Reading the interface of a minibinder against a bacterial deaminase

The surface this binder covers is a strand and its adjoining loop, flanked by helices, on a bacterial protein of the cytidine and deoxycytidylate deaminase family. It offers exposed hydrophobic side chains, accessible backbone and charged residues around the rim. Nothing here is measured in a lab: the structures and the outcomes are all computed.

Target sequence: MSSPNHESSMRHAIEVAKANPRHPFGAVIVSSASEVIVAEGVNRSSKNPTLHAEIDVINNYAASGGTDWHRLTLYTTAEPCPMCMSAILWSGVKSIVYGTSIPTLVRLGWDQIDIRATEVAAKSHQTSCEVIPGVLVSECDALFRKTADAGVGTSIESSRTRSQ

Starting 91-residue binder: SDDDATDEENKAMIEKLMPELEELMRQVGADPKNKDRLEERKRKLPAKTFKKELRFMIKALEINKRLNLPNAPNALGKMIDEAEERDRERQ

Modelled complex:
Amino acid sequence: MSSPNHESSMRHAIEVAKANPRHPFGAVIVSSASEVIVAEGVNRSSKNPTLHAEIDVINNYAASGGTDWHRLTLYTTAEPCPMCMSAILWSGVKSIVYGTSIPTLVRLGWDQIDIRATEVAAKSHQTSCEVIPGVLVSECDALFRKTADAGVGTSIESSRTRSQ
Amino acid sequence: SDDDATDEENKAMIEKLMPELEELMRQVGADPKNKDRLEERKRKLPAKTFKKELRFMIKALEINKRLNLPNAPNALGKMIDEAEERDRERQ
Repeated sequence: MSSPNHESSMRHAIEVAKANPRHPFGAVIVSSASEVIVAEGVNRSSKNPTLHAEIDVINNYAASGGTDWHRLTLYTTAEPCPMCMSAILWSGVKSIVYGTSIPTLVRLGWDQIDIRATEVAAKSHQTSCEVIPGVLVSECDALFRKTADAGVGTSIESSRTRSQ
Repeated sequence: SDDDATDEENKAMIEKLMPELEELMRQVGADPKNKDRLEERKRKLPAKTFKKELRFMIKALEINKRLNLPNAPNALGKMIDEAEERDRERQ
């Protein structure tokens, strides 16, 4: 399989993310063989604090009646947190591709659980999922810098610091 | 509930969804011969199954149209190809 469509598909995840610029976490699911985009998702944490873009896109694909999870690639603008990476593993998608890394998100001021997607994937005993990092990193990083510069973002540091 | 729909309700929904899909096909420039392929699937499949396939294809086409994807004209044909492949794998 050629890899050039990872950039094309990541651009679509970036476009989806721009619809929610305050939380620019965007994801698409692509049928790996046909390269058709079959679902999209965004951060919806205002409705449900666990509805990250990866959870949203998985839910939307399932609700659409999608099958053949093992033939799918999930593209996401940011490295999945441990919750999302676990959900991805349970979903059985063939691969995930991400842009901005967790260390970069932390540096930019975004709250994260500091466990890398590959660490979570390595603990799966029965399911494998290819983790492809760093696709369109500059474009994805720019999403998270613009939100941080505008003073918009989710940070538990100030809350935890003050409430503790 | 959609899962509780009768065969008559599934068939009625199919009659509503087919024109919707045909309009999306026109909007994205899909091959009109895909309609013949869908009619064959309609005859072959239980109504509940075909209704679910139609809804999936409509949702996927809407995404590909909205994103203005260069591959949007081919998306429906590729989804039908995949559905036919799944059928062969179950045999």

At the start, the binder's helix 3 lies along the target's Ile37 to Glu40, while helix 4 crosses the target's Ser34 and Val36 and reaches Asp68 and Arg71. Each trial makes substitutions in the running best, initially this design, and is compared with it.

1. For the A60P/R66M/L67F variant, we'd expect binding to be far weaker than the running best's. All three sit in helix 3. Pro60 still meets the target's Val38, but proline lacks a backbone NH and tends to distort a helix. Met66 gives up arginine's salt bridge to the target's Glu40, and Phe67 only grazes the target's His12, where leucine rests firmly. The binder's Lys78 also loses its hydrogen bond to the target's Ser34 backbone. Any of these could contribute, and the variant is dropped.

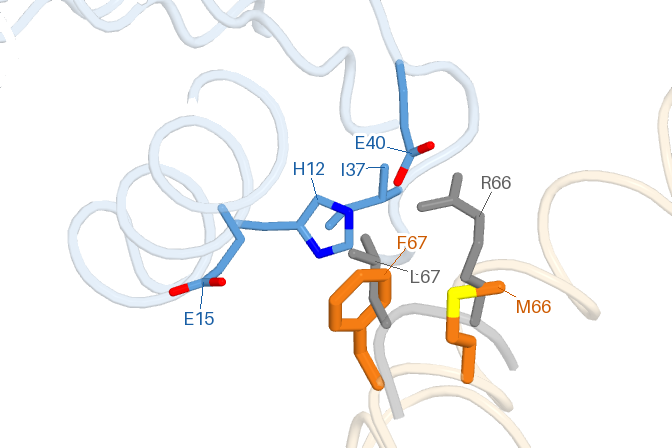
L67F and R66M near the target's His12, Glu15, Ile37 and Glu40, with old side chains gray, new ones orange and target residues blue. Here and below, any dashes link polar atoms that lie close in one sampled model; the text counts only contacts that most of the models share.

2. If this binder is edited by N71S, it is predicted to bind about as strongly. The loop residue Asn71 only brushes the target's Ser34, and the shorter serine makes no lasting contact. That light touch seems to be worth little here. Asn71 stays.

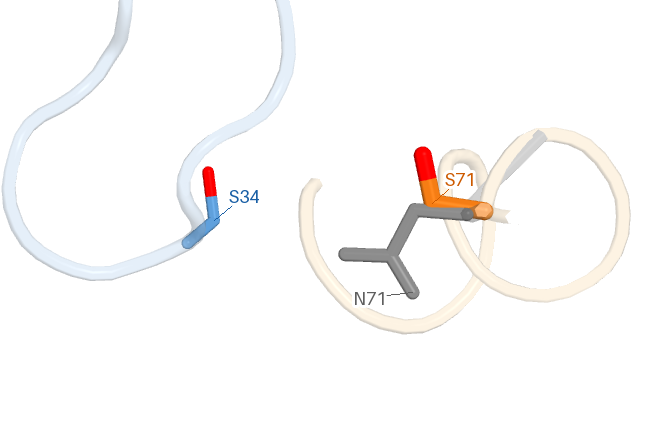
N71S beside the target's Ser34.

3. F56M/A60Y/R86T may render the binder far less potent than the running best, going by the prediction. In helix 3, Phe56 nestles among the target's Val38, Tyr61, Ser64 and Gly66, whereas Met56 reaches only Gly65. Tyr60 keeps alanine's contact with Val38 and adds a hydrogen bond to Ser64. In helix 4, Thr86 loses arginine's salt bridge to the target's Asp68. The binder's Ala75 also leaves Val36, and the Lys78 hydrogen bond goes again. Losing the aromatic ring's fit is a plausible cause, though it isn't isolated. Nothing is kept.

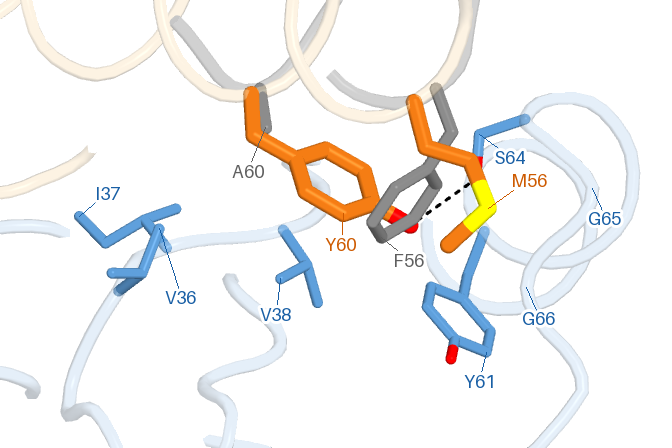
F56M and A60Y with the target's Val36 to Val38, Tyr61 and Ser64 to Gly66.

4. Think of R86I as a predicted upgrade to binding. Arg86 in helix 4 forms a salt bridge with the target's Asp68, while isoleucine lies against both Asp68 and Arg71. Meanwhile, the binder's Arg90 takes over pairing with Asp68, and its Glu82 gains a salt bridge to Arg71. A compact hydrophobic side chain probably suits the carbon-rich stems of these target residues and leaves their charged tips to its neighbours. The Lys78 hydrogen bond disappears here too, so it looks dispensable. R86I is carried forward.

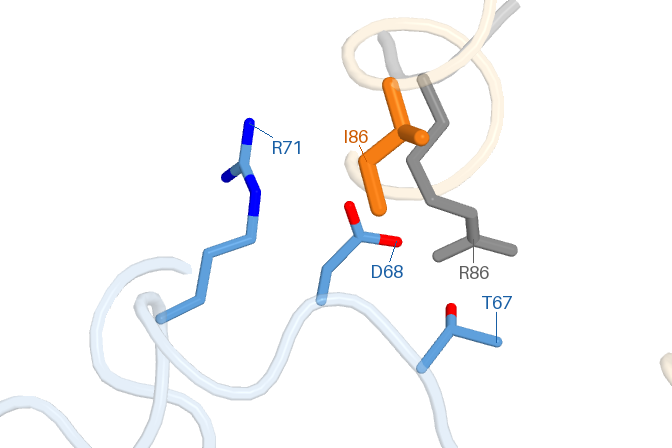
R86I with the target's Thr67, Asp68 and Arg71.

5. If N68D is applied to the binder, predicted binding stays roughly flat. This loop position doesn't engage the target as either asparagine or aspartate, so the new negative charge has no obvious partner to attract or repel. The running best is unchanged.

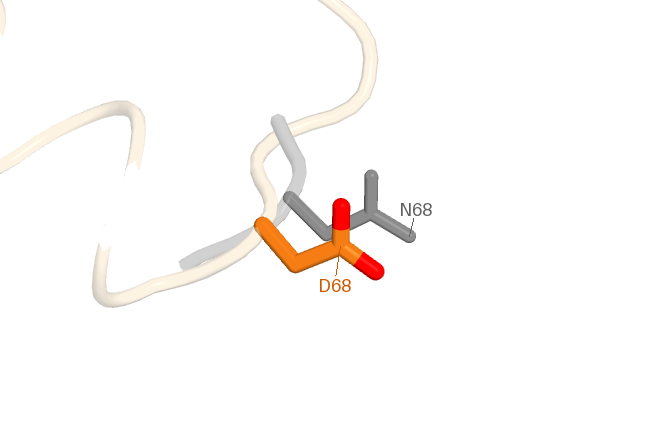
N68D, with no target residue close enough to draw.

6. We estimate that R66M/E82G/R90V greatly diminishes binding. Met66 in helix 3 again cannot pair with the target's Glu40. In helix 4, Gly82 gives up the hydrogen bond to the target's Ser31 and the salt bridge to Arg71, merely skimming Ala33, and Val90 loses the salt bridge to Asp68. Glycine also tends to loosen a helix. Stripping charge pairs from both helices at once is the likely problem, but the blame can't be divided. The variant is discarded.

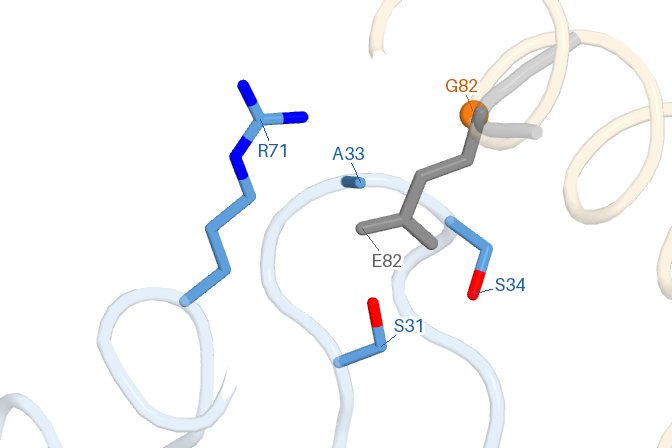
E82G with the target's Ser31, Ala33, Ser34 and Arg71.

7. For the R88K variant, we'd expect binding on par with the running best's. Although position 88 is in helix 4 close to interface residues, neither side chain holds on to the target, and the positive charge is conserved. Arg88 remains.

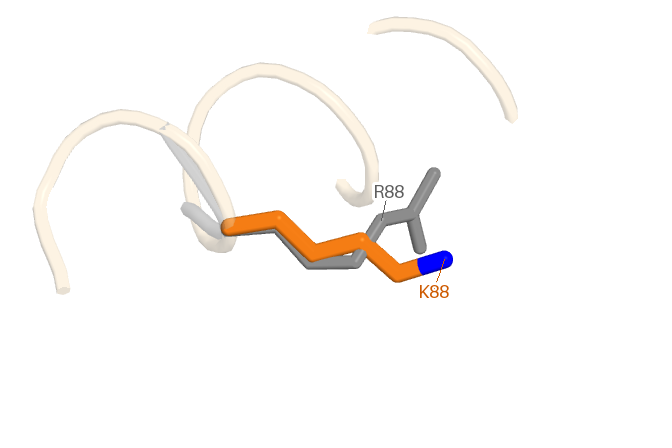
R88K, with no target residue in drawing range.

8. Edited by R26K, the binder is expected to hold the target about as tightly. This swaps one basic residue for another in helix 1, away from the interface, and it isn't adopted.

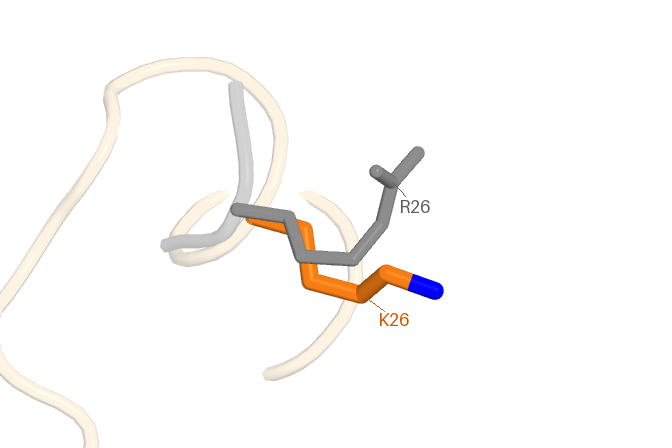
R26K, without any target residue near enough to show.

9. K11E/M57F/L69P may make the binder more potent than the running best, according to the prediction. Positions 11 in helix 1 and 57 in helix 3 stay clear of the target before and after. In the loop following helix 3, Pro69 contacts the target's His12 and Ile37, just as leucine does. The gain in contacts appears nearby, where the binder's Leu67 now reaches the target's Val16 and Ile37. Proline may stiffen the loop and seat Leu67 better, but the other two could act through the binder's fold, so none gets sole credit. All three are carried forward.

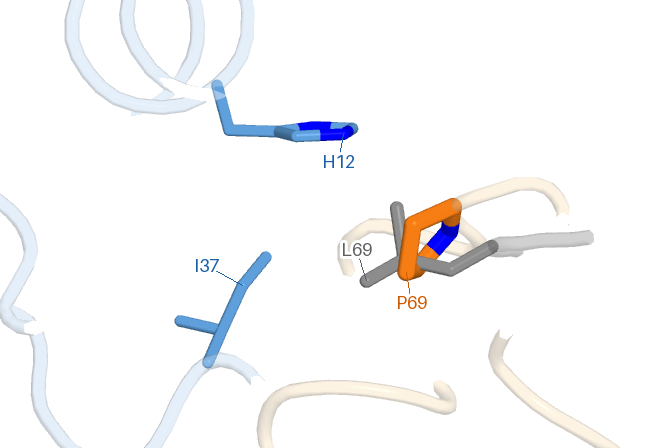
L69P with the target's His12 and Ile37.

10. Think of Q27E as neutral for predicted binding. It adds a negative charge to helix 1 at a position that engages the target in neither form. Gln27 is retained.

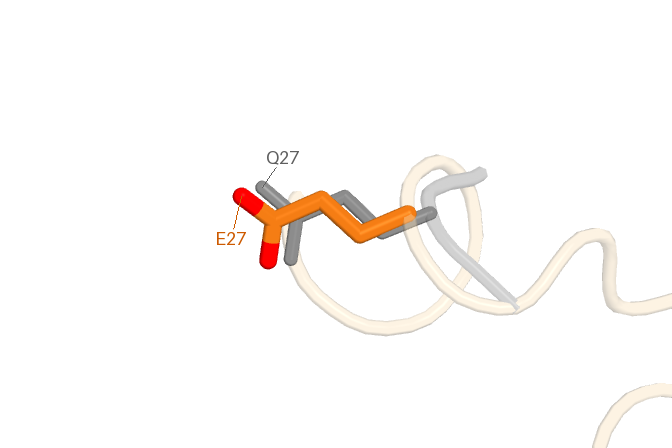
Q27E, with no target residue close enough to appear.

11. If K42R/N68D/N74D is applied, modelled binding stays about level. These positions, in helix 2, the loop and helix 4 respectively, have no persistent target contacts before or after. The extra negative charge seems tolerated, and the running best stands.

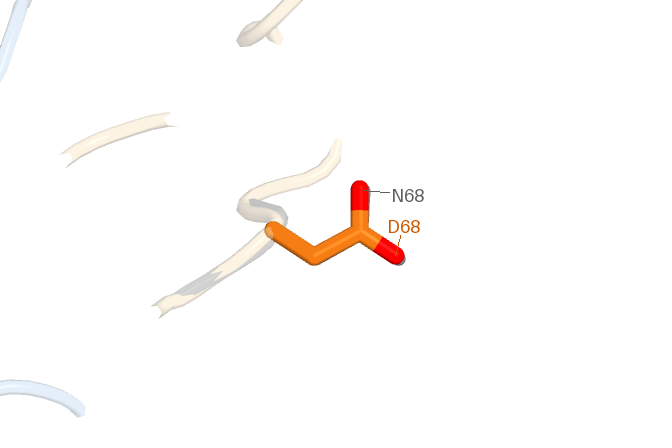
N68D from this trial, with no target residue near enough to draw.

12. We estimate that T49S leaves binding essentially unchanged. It removes a methyl group from a part of helix 3 that doesn't meet the target. Thr49 stays.

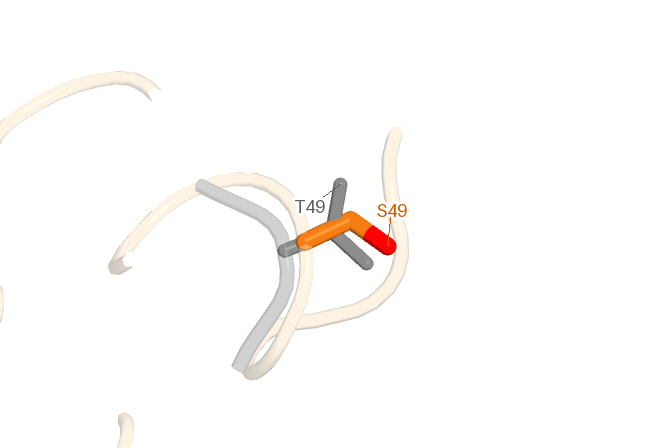
T49S, with no target residue within drawing distance.

13. For the F56L variant, we'd expect weaker binding than the running best's. Leucine still touches the target's Tyr61 and Gly66, and a backbone-to-backbone hydrogen bond forms with Ser64. But phenylalanine's packing against Val38 and Ser64 is gone, and the binder's Leu67 slips off Ile37. This lone substitution suggests that being hydrophobic isn't enough: the broad ring probably spans a patch that leucine, like methionine in trial 3, cannot. Phe56 is kept.

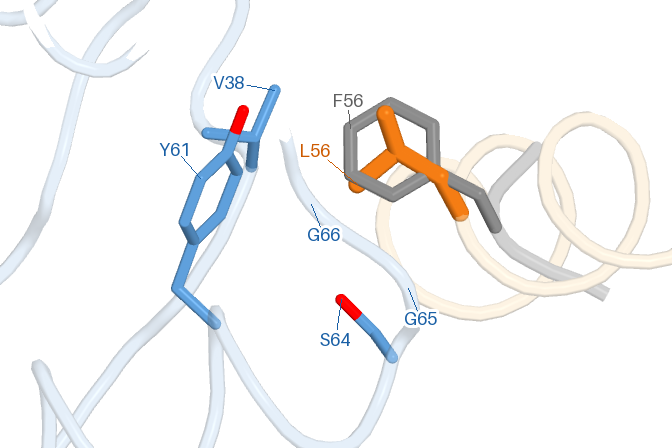
F56L among the target's Val38, Tyr61, Ser64, Gly65 and Gly66.

14. If the binder is edited by R55Y/E82M/E85L, it is predicted to bind about as well. In helix 3, Tyr55 settles against the target's Ser64, which arginine only brushes. In helix 4, Met82 keeps the packing against the target's Arg71 but loses the salt bridge and the hydrogen bond to Ser31. Position 85 stays in glancing contact with Arg71. Either Glu82's polar bonds matter little or the new packing offsets their loss. None of the three is adopted.

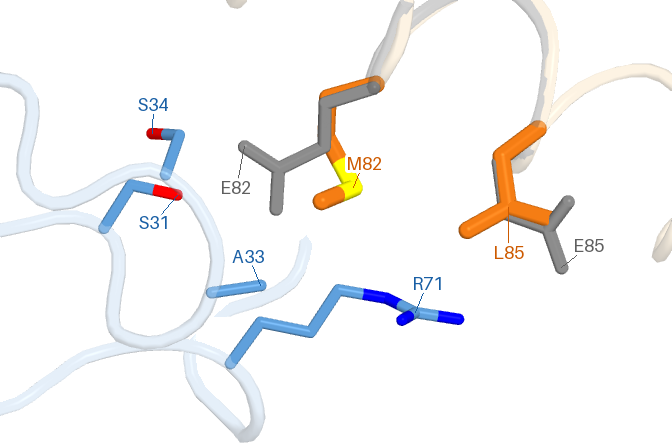
E82M and E85L with the target's Ser31, Ala33, Ser34 and Arg71.

15. I63L/N64W/E82N may leave the binder far less potent than the running best, as modelled. In helix 3, Leu63 shifts from the target's Ile37 to Val38 while keeping Ala39 and Glu40. Trp64 preserves asparagine's hydrogen bond to the Ile37 backbone and adds bulk against Val36 and Ile37. In helix 4, Asn82 trades glutamate's contacts for hydrogen bonds to the target's Asp68 and Arg71. Elsewhere, the binder's Leu67 loses Glu15 and Val16, and Ile86 loses Arg71. These wider losses hint that the helices no longer seat properly, perhaps because of the tryptophan, though that isn't tested alone. The variant is set aside.

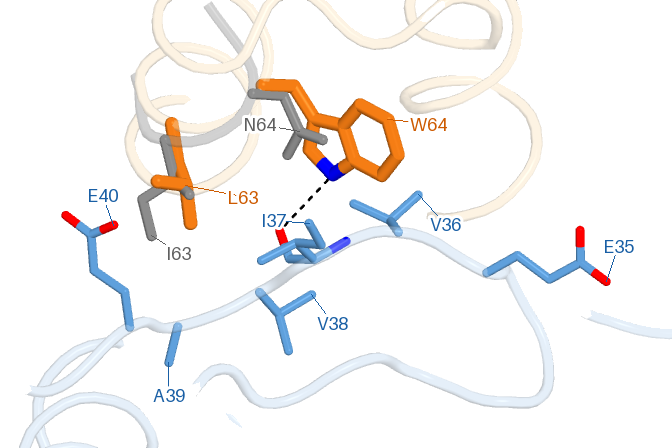
I63L and N64W along the target's Glu35 to Glu40.

16. Think of R66K as a neutral substitution for predicted binding. Lysine in helix 3 keeps the salt bridge to the target's Glu40 and also rests against it. Either positive side chain seems to serve, and Arg66 stays.

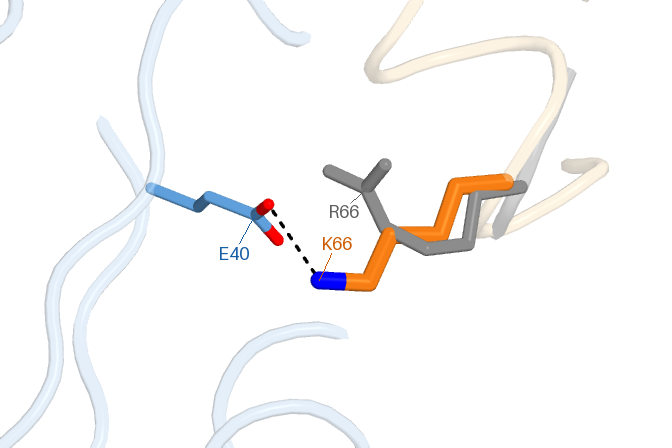
R66K with the target's Glu40.

The overall best is the design from trial 9, carrying K11E/M57F/L69P/R86I. It is predicted to bind far better than the starting design, with a confidently modelled interface.

Final sequence: SDDDATDEENEAMIEKLMPELEELMRQVGADPKNKDRLEERKRKLPAKTFKKELRFFIKALEINKRLNPPNAPNALGKMIDEAEEIDRERQ

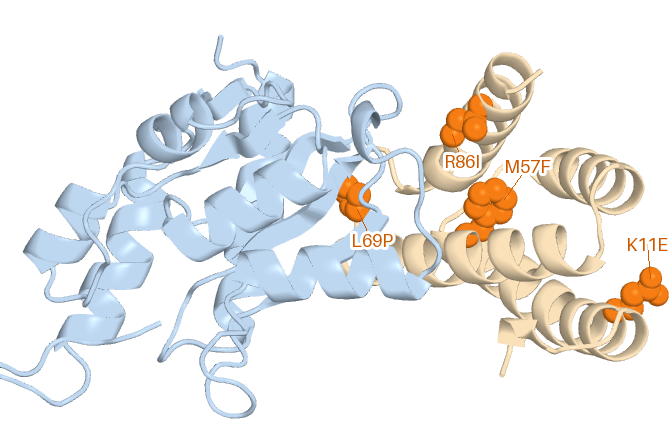
The whole final complex, with the target pale blue, the binder pale orange and side chains that differ from the start as orange spheres.

So what does this target want? The predictions favor a hydrophobic core of contacts. The binder's Phe56 covers the target's Val38 and Tyr61, with its ring preferred over leucine. Ile63, Leu67 and Pro69 gather around the target's Ile37, while Ala75, Lys78 and Met79 cover Val36. The binder's Asn64 adds a hydrogen bond to the Ile37 backbone.

At the rim, the predictions favor compact hydrophobic Ile86 against the target's Asp68 and Arg71, with the binder's Arg90, Glu82 and Glu89 supplying opposite charges, although position 82 can take methionine in at least one combination. Arginine or lysine at 66 suits the target's Glu40.

They argue against shrinking Phe56 or removing several salt bridges together. Proline or glycine within the contact helices, and bulky aromatics at 60, 64 or 67, are also suspect, though each appears only alongside other substitutions. Conservative swaps away from the interface make little predicted difference.